The target was the minor tail protein.

Target sequence: MSFEEVENARMIRTEHGHTPEPEFDQTWPDLVKLRWSAALIRDQTGLSVTVHEANYSIGGVQQTGCYSVHLRYGATSSASGPHSYDSAWTYLNGIRAGAQAVQNQ

Starting antibody Fv: VH: EVQLVQSGAEVKKPGESLKISCKGSGYISNYQVWGWVRQMPGKGLEWMGMIFTGNSETYYSEKFKVQVTISADKSISTAYLQWSSLKASDTAMYYCARFSRLLERVLAYWGQGTLVTVSS VL: DIVMTQTPLSLSVTPGQPASISCRSSQSLLEGQYVNWLHWYLQKPGQSPQLLIYEASNRASGVPDRFSGSGSGTDFTLKISRVEAEDVGVYYCMQNLNVPFTFGQGTKVEIK

Predicted structure:
């Protein structure tokens, strides 16, 4: 299931033309779950955060289930990875917590 | 499904002002990114600029920077493209586009286009 | 600005035959060794552009698997394994690594 399919399914279920804030679904593919967290960060903080597959090879063996997290502020960007799912999730939560702490000051 | 509905076709004279709109249906979030794309008759696509409503920043292609104003009203999920003084060379199709909420930076949703004709 | 160069600018294809479109960027679109900020759009006659492929190789929702994207860095390819009548239109590559975002010139695909 692609992220567009998840997004569109939520909208179709809304009868009144307003999309409710989508609820997290543990059964979503890992990339969709990570992108959900990035979308919440963007919604809550305004930071441009994106998540992408970051698979790589070691000795000809493909390493899958890896992710990079990209942060853009102004004209500059940074990339962090490769991350496992759990590492990416934790990293995203750290970005959100840091941004919220700055906003509360 | 996300839909972008643009205001109707316009026929204008040189020197007149114009503001066209693009209204999104779907989710309401602080993070709305709207882009505008021009297509001159028989020509390709040209990115004009975009607005990030989450931090209120706008970005323009240098070609359009002084020619148009891009704005948005987040409360009604609407983006605008505005000219203070139209020229005949502004005759084109204008598309709005919006990033996917889950896949940022990709112009995933497109409006139907607004044809602007500027002639004497 | 990042210049996007498409080849060919026009294709005339017999139905059922493959088609291939090349896009070259004036600088690398690869960020963080993993993400190519290169996307493909199709504009069918009389329609708005629609996203086909994002991040070089991922098909957008509802895009048939006869469409595939490949490439990295500065050289990218869109392939249609078996062209159908509904595939006619103008194909654009687009980069969103840097502002201003830029499109290629477009490749018009027609049926013979």
């Amino acid at each position: 299931m692609s992220f567009e399919e998840v997004e569109n399914a939520r909208m179709i279920r809304t009868e009144h033309g307003h999309t409710p804030e989508p609820e997290f679904d543990q059964t979503w593919p890992d990339l969709v779950k990570l992108r959900w967290s990035a979308a919440l960060i963007r919604d809550q903080t305004g930071l441009s955060v994106t998540v992408h597959e970051a698979n790589y090879s070691i000795g000809g063996v493909q390493q899958t289930g890896c992710y990079s997290v990209h942060l853009r502020y102004g004209a500059t960007s940074s990339a962090s990875g490769p991350h496992s799912y759990d590492s990416a999730w934790t990293y995203l939560n750290g970005i959100r917590a840091g941004a919220q702490a700055v906003q509360n000051q | 499904e996300v839909q972008l509905v643009q205001s109707g076709a316009e026929v204008k004279k040189p020197g007149e002002s114009l503001k066209i709109s693009c209204k999104g249906s779907g989710y309401i979030s602080n993070y709305q990114v709207w882009g505008w794309v021009r297509q001159m008759p028989g020509k390709g696509l040209e990115w004009m600029g975009m607005i990030f409503t989450g931090n209120s920043e706008t970005y323009y292609s240098e070609k359009f920077k002084v020619q148009v104003t891009i704005s948005a009203d987040k409360s009604i999920s609407t983006a605008y493209l505005q000219w203070s003084s139209l020229k005949a060379s502004d005759t084109a199709m204008y598309y709005c586009a919006r990033f996917s909420r889950l896949l940022e930076r990709v112009l995933a949703y497109w409006g139907q286009g607004t044809l602007v004709t500027v002639s004497s | 600005d990042i210049v996007m160069t498409q080849t060919p600018l026009s294709l005339s294809v017999t139905p059922g035959q493959p088609a291939s479109i090349s896009c070259r960027s004036s600088q690398s679109l690869l960020e963080g060794q993993y993400v190519n900020w290169l996307h493909w759009y199709l504009q069918k006659p009389g329609q708005s552009p629609q996203l086909l492929i994002y991040e070089a190789s991922n098909r957008a929702s509802g895009v048939p698997d006869r469409f595939s994207g490949s490439g990295s860095g500065t050289d990218f390819t869109l392939k249609i394994s078996r062209v159908e009548a509904e595939d006619v239109g103008v194909y654009y590559c687009m980069q969103n690594l840097n502002v201003p975002f830029t499109f290629g010139q477009g490749t018009k695909v027609e049926i013979k």

All structures and binding outcomes here were predicted from modeled complexes, not measured.

## Design 1: L:A60

The first swap was A to V at position L:60 (H: and L: mark the binder's heavy and light chains, each numbered sequentially; target residues have no prefix). This framework alanine only grazed E4.

With valine swapped in, the design ended up a stronger predicted binder and became the running best. Valine packed against E4, while L:S61 stopped doing so. The larger side chain probably filled the space better.

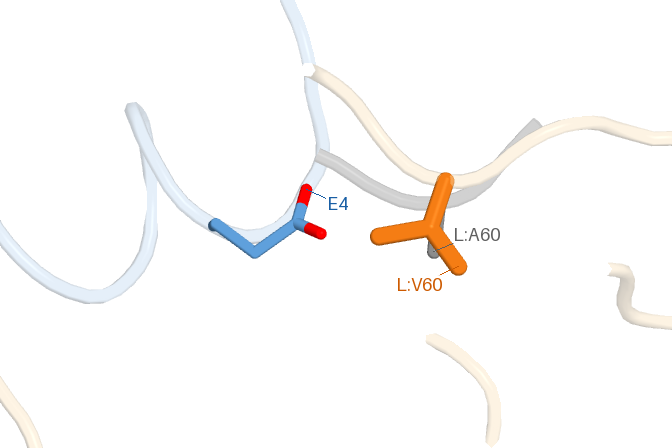
A to V at position L:60 beside E4, with the old side chain gray, the new one orange and target residues blue. These views use one predicted model apiece and draw its polar contacts as dashes; the text goes by what most predictions agree on, which may be fewer bonds.

## Design 2: L:E55 and L:L97

This design paired E to V at position L:55 with L to I at position L:97. The CDR-L2 glutamate had formed a salt bridge with R35 and a hydrogen bond with H52, and the CDR-L3 leucine's backbone had bonded to R72.

Should the binder carry both, its affinity was predicted to fall sharply. No reliable bound structure emerged. Losing the glutamate's polar contacts was a plausible cause, but neither swap was tested alone.

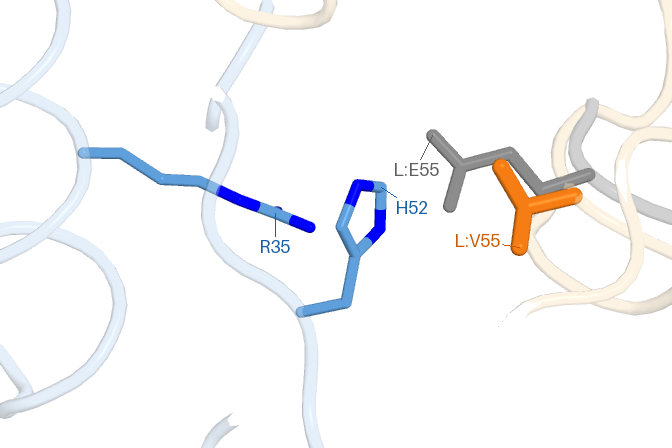
E to V at position L:55, with R35 and H52.

## Design 3: H:G54

Next came G to F at position H:54, in CDR-H2, where glycine had made no consistent target contact.

Once phenylalanine was in the sequence, predicted affinity was higher, and the swap joined the running best. The ring lay against Q44, T45 and G46, and H:Y31 also reached G46. The added packing apparently outweighed a lost salt bridge between H:E104 and R42.

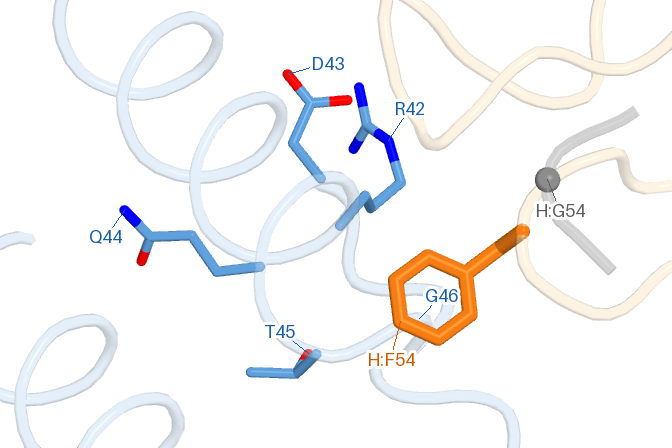
G to F at position H:54, with Q44, T45 and G46.

## Design 4: H:F54

Swapping F to Y at position H:54 added a hydroxyl to the ring resting on Q44, T45 and G46.

With tyrosine, the modeled complex seemed about as tightly bound, and the running best kept phenylalanine. Tyrosine preserved the packing and hydrogen-bonded to Q103 and the Q44 backbone. Those bonds may only have repaid the cost of taking the hydroxyl out of water.

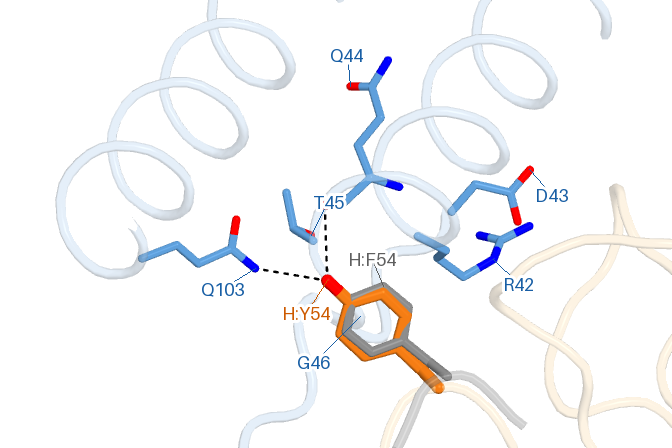
F to Y at position H:54, with Q44, T45, G46 and Q103.

## Design 5: H:L102

In CDR-H3, L to I at position H:102 altered a residue that touched F3, V6, E7, R35 and W36 and bonded to E7 through its backbone.

Here is what the swap did: it lowered predicted affinity. Isoleucine kept the backbone bond but lost V6 and W36, and several other heavy-chain contacts slipped. Branching nearer the backbone probably fitted this helical surface less well.

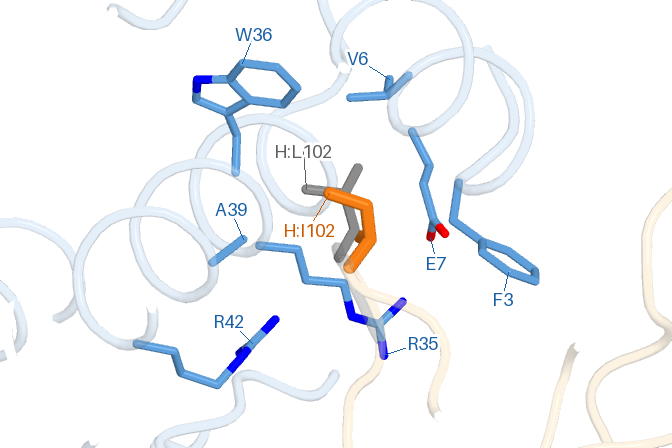
L to I at position H:102, with F3, V6, E7, R35 and W36.

## Design 6: L:E31

The swap was E to L at position L:31, in CDR-L1. Glutamate had rested on H70, hydrogen-bonded to H70 and S77, and formed a salt bridge with R72.

Swapping in leucine left a far weaker predicted binder than the running best. Leucine touched H70 and S77 but could supply neither the hydrogen bonds nor the charge, suggesting that packing alone was insufficient here.

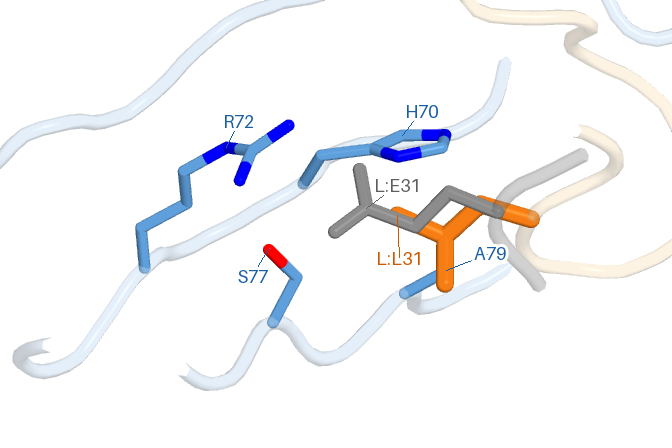
E to L at position L:31, with H70, R72 and S77.

## Design 7: H:R101

This design made R to K at position H:101. The CDR-H3 arginine had touched A39, formed a salt bridge with D43 and used its backbone to bond with E7 and R42.

Should the binder carry lysine, its affinity was expected to fall. The backbone bonds and A39 contact survived, and lysine touched E7, but the salt bridge vanished. Pairing with D43 likely needed arginine's reach and broad guanidinium group as well as its charge.

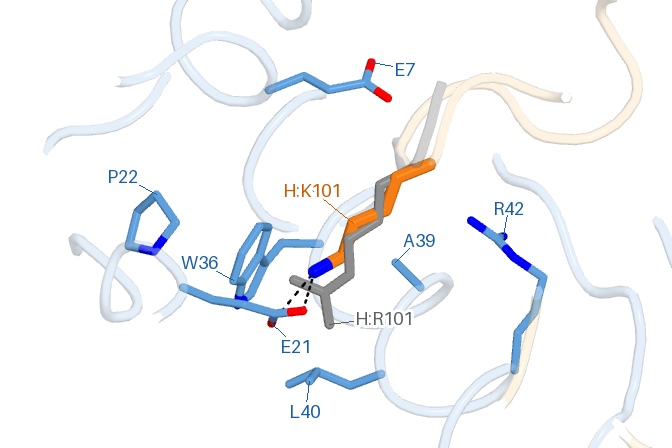
R to K at position H:101, with E7, A39 and R42.

## Design 8: H:L102

Swapping L to Y at position H:102 replaced the leucine nestled among F3, V6, E7, R35 and W36.

Once tyrosine was in place, computed affinity was lower. It touched all those residues and A39 too, but the backbone bond to E7 disappeared, and neighboring H:L103 lost R35. The bulky ring may have nudged the loop out of position.

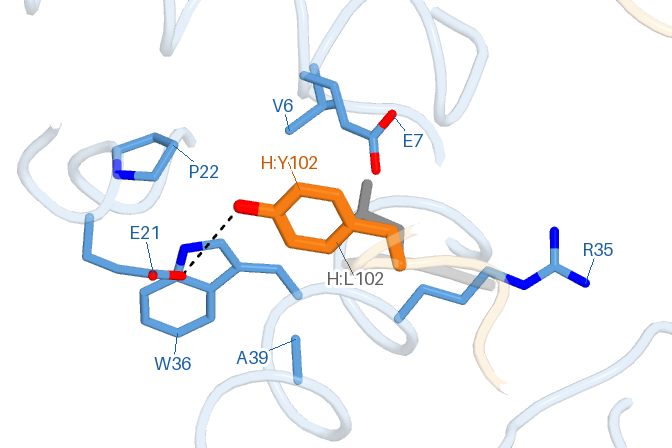
L to Y at position H:102, with V6, E7, R35, W36 and A39.

## Design 9: H:R101

Next, R to Q at position H:101 put a neutral amide where arginine had touched A39 and paired with D43.

With glutamine, the modeled complex seemed much more loosely bound. The backbone bonds remained and glutamine touched E7, but it engaged neither A39 nor D43, and H:Y31 lost its backbone bond to D43. Giving up both charge and A39 packing might explain why glutamine cost more than lysine.

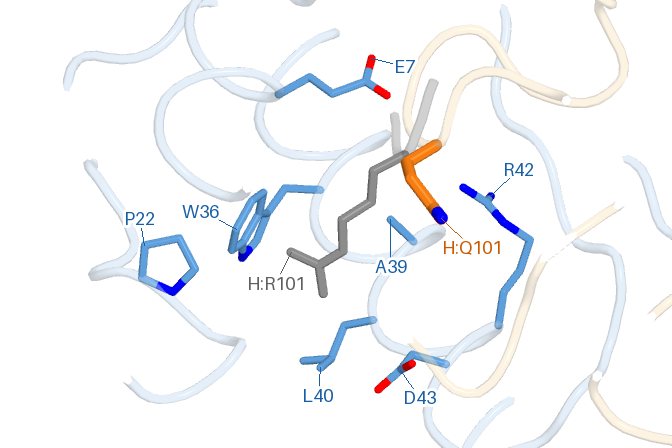
R to Q at position H:101, with E7, A39, R42 and D43.

## Design 10: H:F54 and L:E31

This design combined F to K at position H:54 with E to D at position L:31. Phenylalanine had covered Q44 through G46, while glutamate had engaged H70, R72 and S77.

What the pair did was lower predicted affinity. Lysine traded the ring's packing for a hydrogen bond to the D43 backbone. The shorter aspartate held R72 and S77 but lost H70. Either loss could have been responsible.

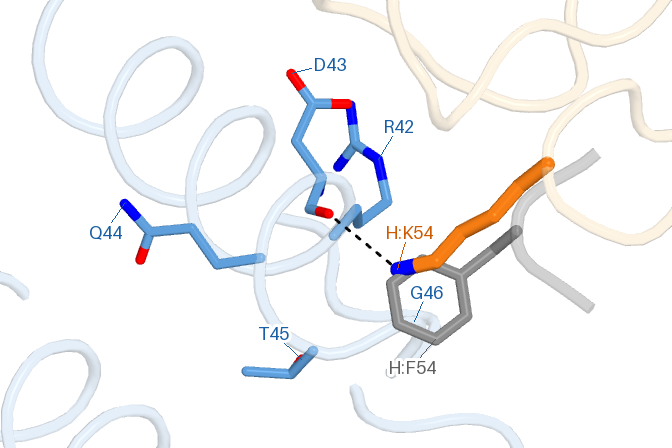
F to K at position H:54, with the stretch from R42 to G46.

## Design 11: L:G32

In CDR-L1, G to I at position L:32 replaced a glycine that only brushed A79.

With isoleucine swapped in, the design ended up a weaker predicted binder. The new side chain packed against A79, but adjacent L:E31 lost its salt bridge with R72, and some heavy-chain contacts also went. Glycine's flexibility may have helped the loop position that glutamate.

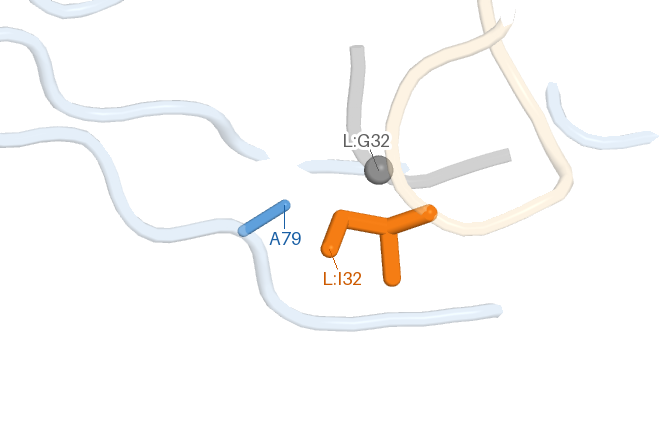
G to I at position L:32, with A79.

## Design 12: H:L103 and H:E104

Two CDR-H3 swaps came together: L to A at position H:103 and E to H at position H:104. Leucine had touched F3 and R35, while glutamate had lain against R42 and T50 and hydrogen-bonded to S48.

Should the binder carry both, its affinity was predicted to drop steeply. The binder could not be placed with confidence, leaving no contacts to interpret. Lost hydrophobic bulk, lost negative charge near R42, or both might have mattered.

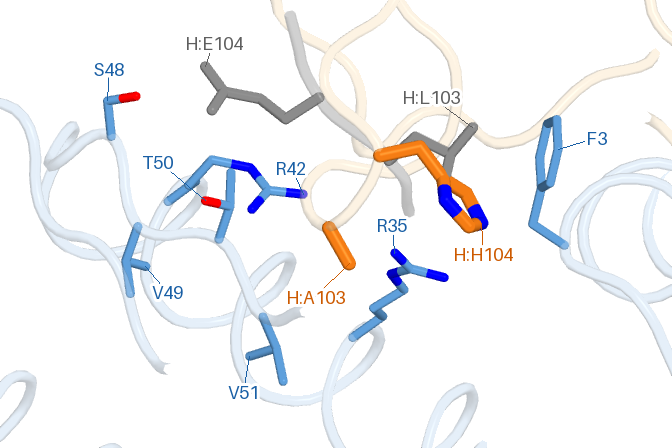
L to A at position H:103 and E to H at position H:104, overlaid on the running best's pose near F3, R35, R42, S48 and T50.

## Design 13: H:R105 and L:N96

This design joined R to N at position H:105 with N to T at position L:96. The CDR-H3 arginine had pressed against the similarly charged R72, and the CDR-L3 asparagine had lacked any lasting target contact.

Once both were in the sequence, predicted affinity was higher, and this became the running best. H:N105 touched R72 and Y73 and hydrogen-bonded to Y73, the L:T96 backbone bonded to R72, and H:M50 also met Y73. Relieved repulsion and the new bonds probably helped, though neither swap could be credited alone.

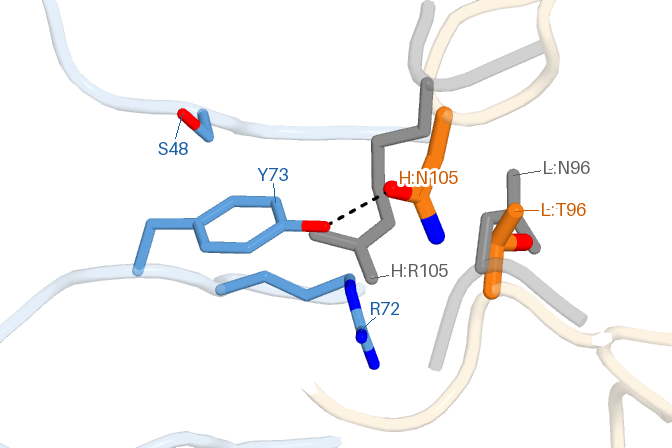
R to N at position H:105 and N to T at position L:96, with S48, R72 and Y73.

## Design 14: H:F54

Swapping F to H at position H:54 put a smaller, more polar ring where phenylalanine had covered Q44, T45 and G46.

With histidine, the modeled complex seemed about as tightly bound, so phenylalanine stayed. Histidine packed only against G46 but hydrogen-bonded to its backbone, while H:R98 gained a salt bridge with E7. New polar contacts may have offset the reduced packing.

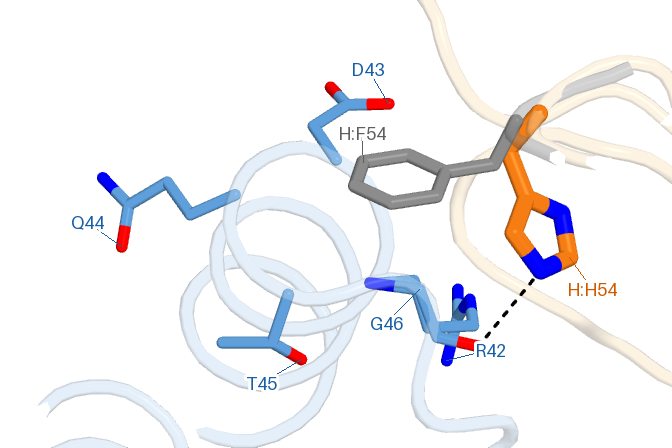
F to H at position H:54, with Q44, T45 and G46.

## Design 15: L:Y54 and L:V60

Here Y to R at position L:54 accompanied V to L at position L:60. The CDR-L2 tyrosine had leaned on F3, and the framework valine by now only skimmed E4.

What these swaps did was cut predicted affinity sharply. No dependable binding arrangement emerged, so the cause stayed uncertain. Arginine might have been a poor partner for hydrophobic F3, or leucine too large for its site.

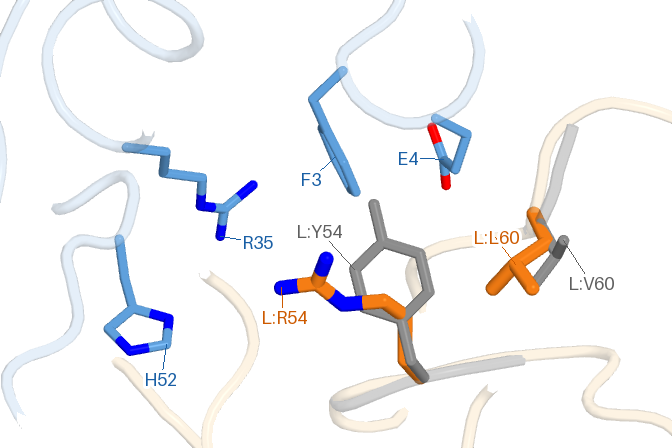
Y to R at position L:54 and V to L at position L:60, overlaid on the running best's pose near F3, E4, R35 and H52.

## Design 16: H:S100

In CDR-H3, S to K at position H:100 replaced a serine that had hydrogen-bonded to E7.

Swapping in lysine left a far weaker predicted binder, with no trustworthy bound structure to explain why. Although a positive charge could in principle pair with E7, the long side chain may not have fitted where serine did.

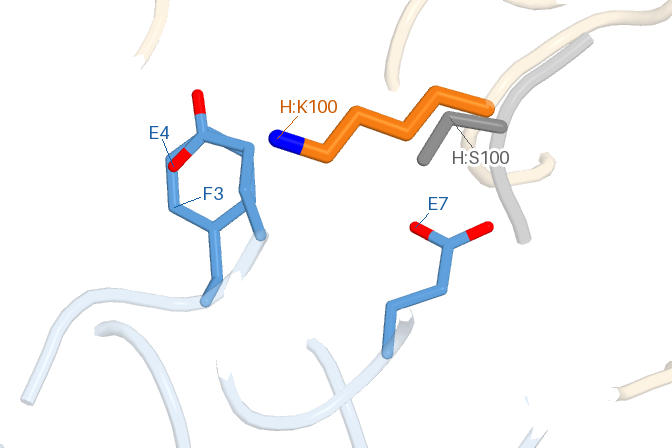
S to K at position H:100, overlaid on the running best's pose near F3, E4 and E7.

## What the predictions favored

Design 13 was the best overall: VH: EVQLVQSGAEVKKPGESLKISCKGSGYISNYQVWGWVRQMPGKGLEWMGMIFTFNSETYYSEKFKVQVTISADKSISTAYLQWSSLKASDTAMYYCARFSRLLENVLAYWGQGTLVTVSS VL: DIVMTQTPLSLSVTPGQPASISCRSSQSLLEGQYVNWLHWYLQKPGQSPQLLIYEASNRVSGVPDRFSGSGSGTDFTLKISRVEAEDVGVYYCMQTLNVPFTFGQGTKVEIK

It carried A to V at position L:60, G to F at position H:54, R to N at position H:105 and N to T at position L:96. Its predicted binding was far better than the starting design's, with moderate confidence in the modeled interface.

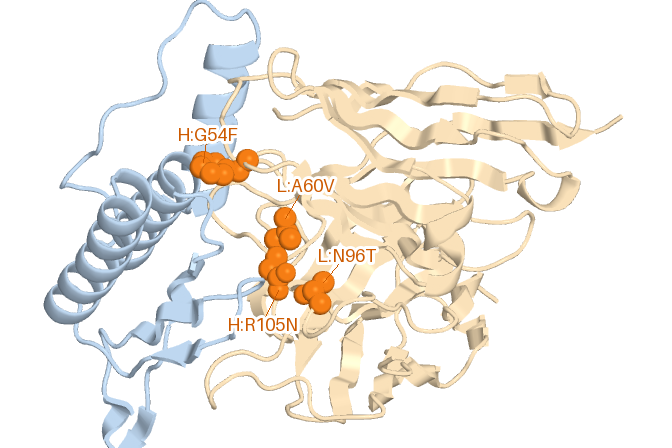
The whole final complex, with the target pale blue, the binder pale orange and side chains changed from the start as orange spheres.

In CDR-H3, the predictions favored a small hydrogen-bonding serine at H:100 for E7, arginine at H:101 for D43, and leucine at H:102 for the hydrophobic patch around F3, V6 and W36. In CDR-L1, they favored glutamate at L:31 for H70 and R72, with glycine beside it.

A ring at H:54 suited the surface around G46, with phenylalanine, tyrosine and histidine faring alike, and valine was preferred to alanine at L:60. Near R72 and Y73, the neutral polar residues H:N105 and L:T96 were favored as a pair. H:L103, H:E104, L:Y54 and L:E55 looked worth preserving, although that evidence came only from double swaps.

The predictions argued against removing the charges that faced D43 and R72, adding bulk at H:100 or L:32, and assuming that lysine could stand in for H:R101 or isoleucine for H:L102.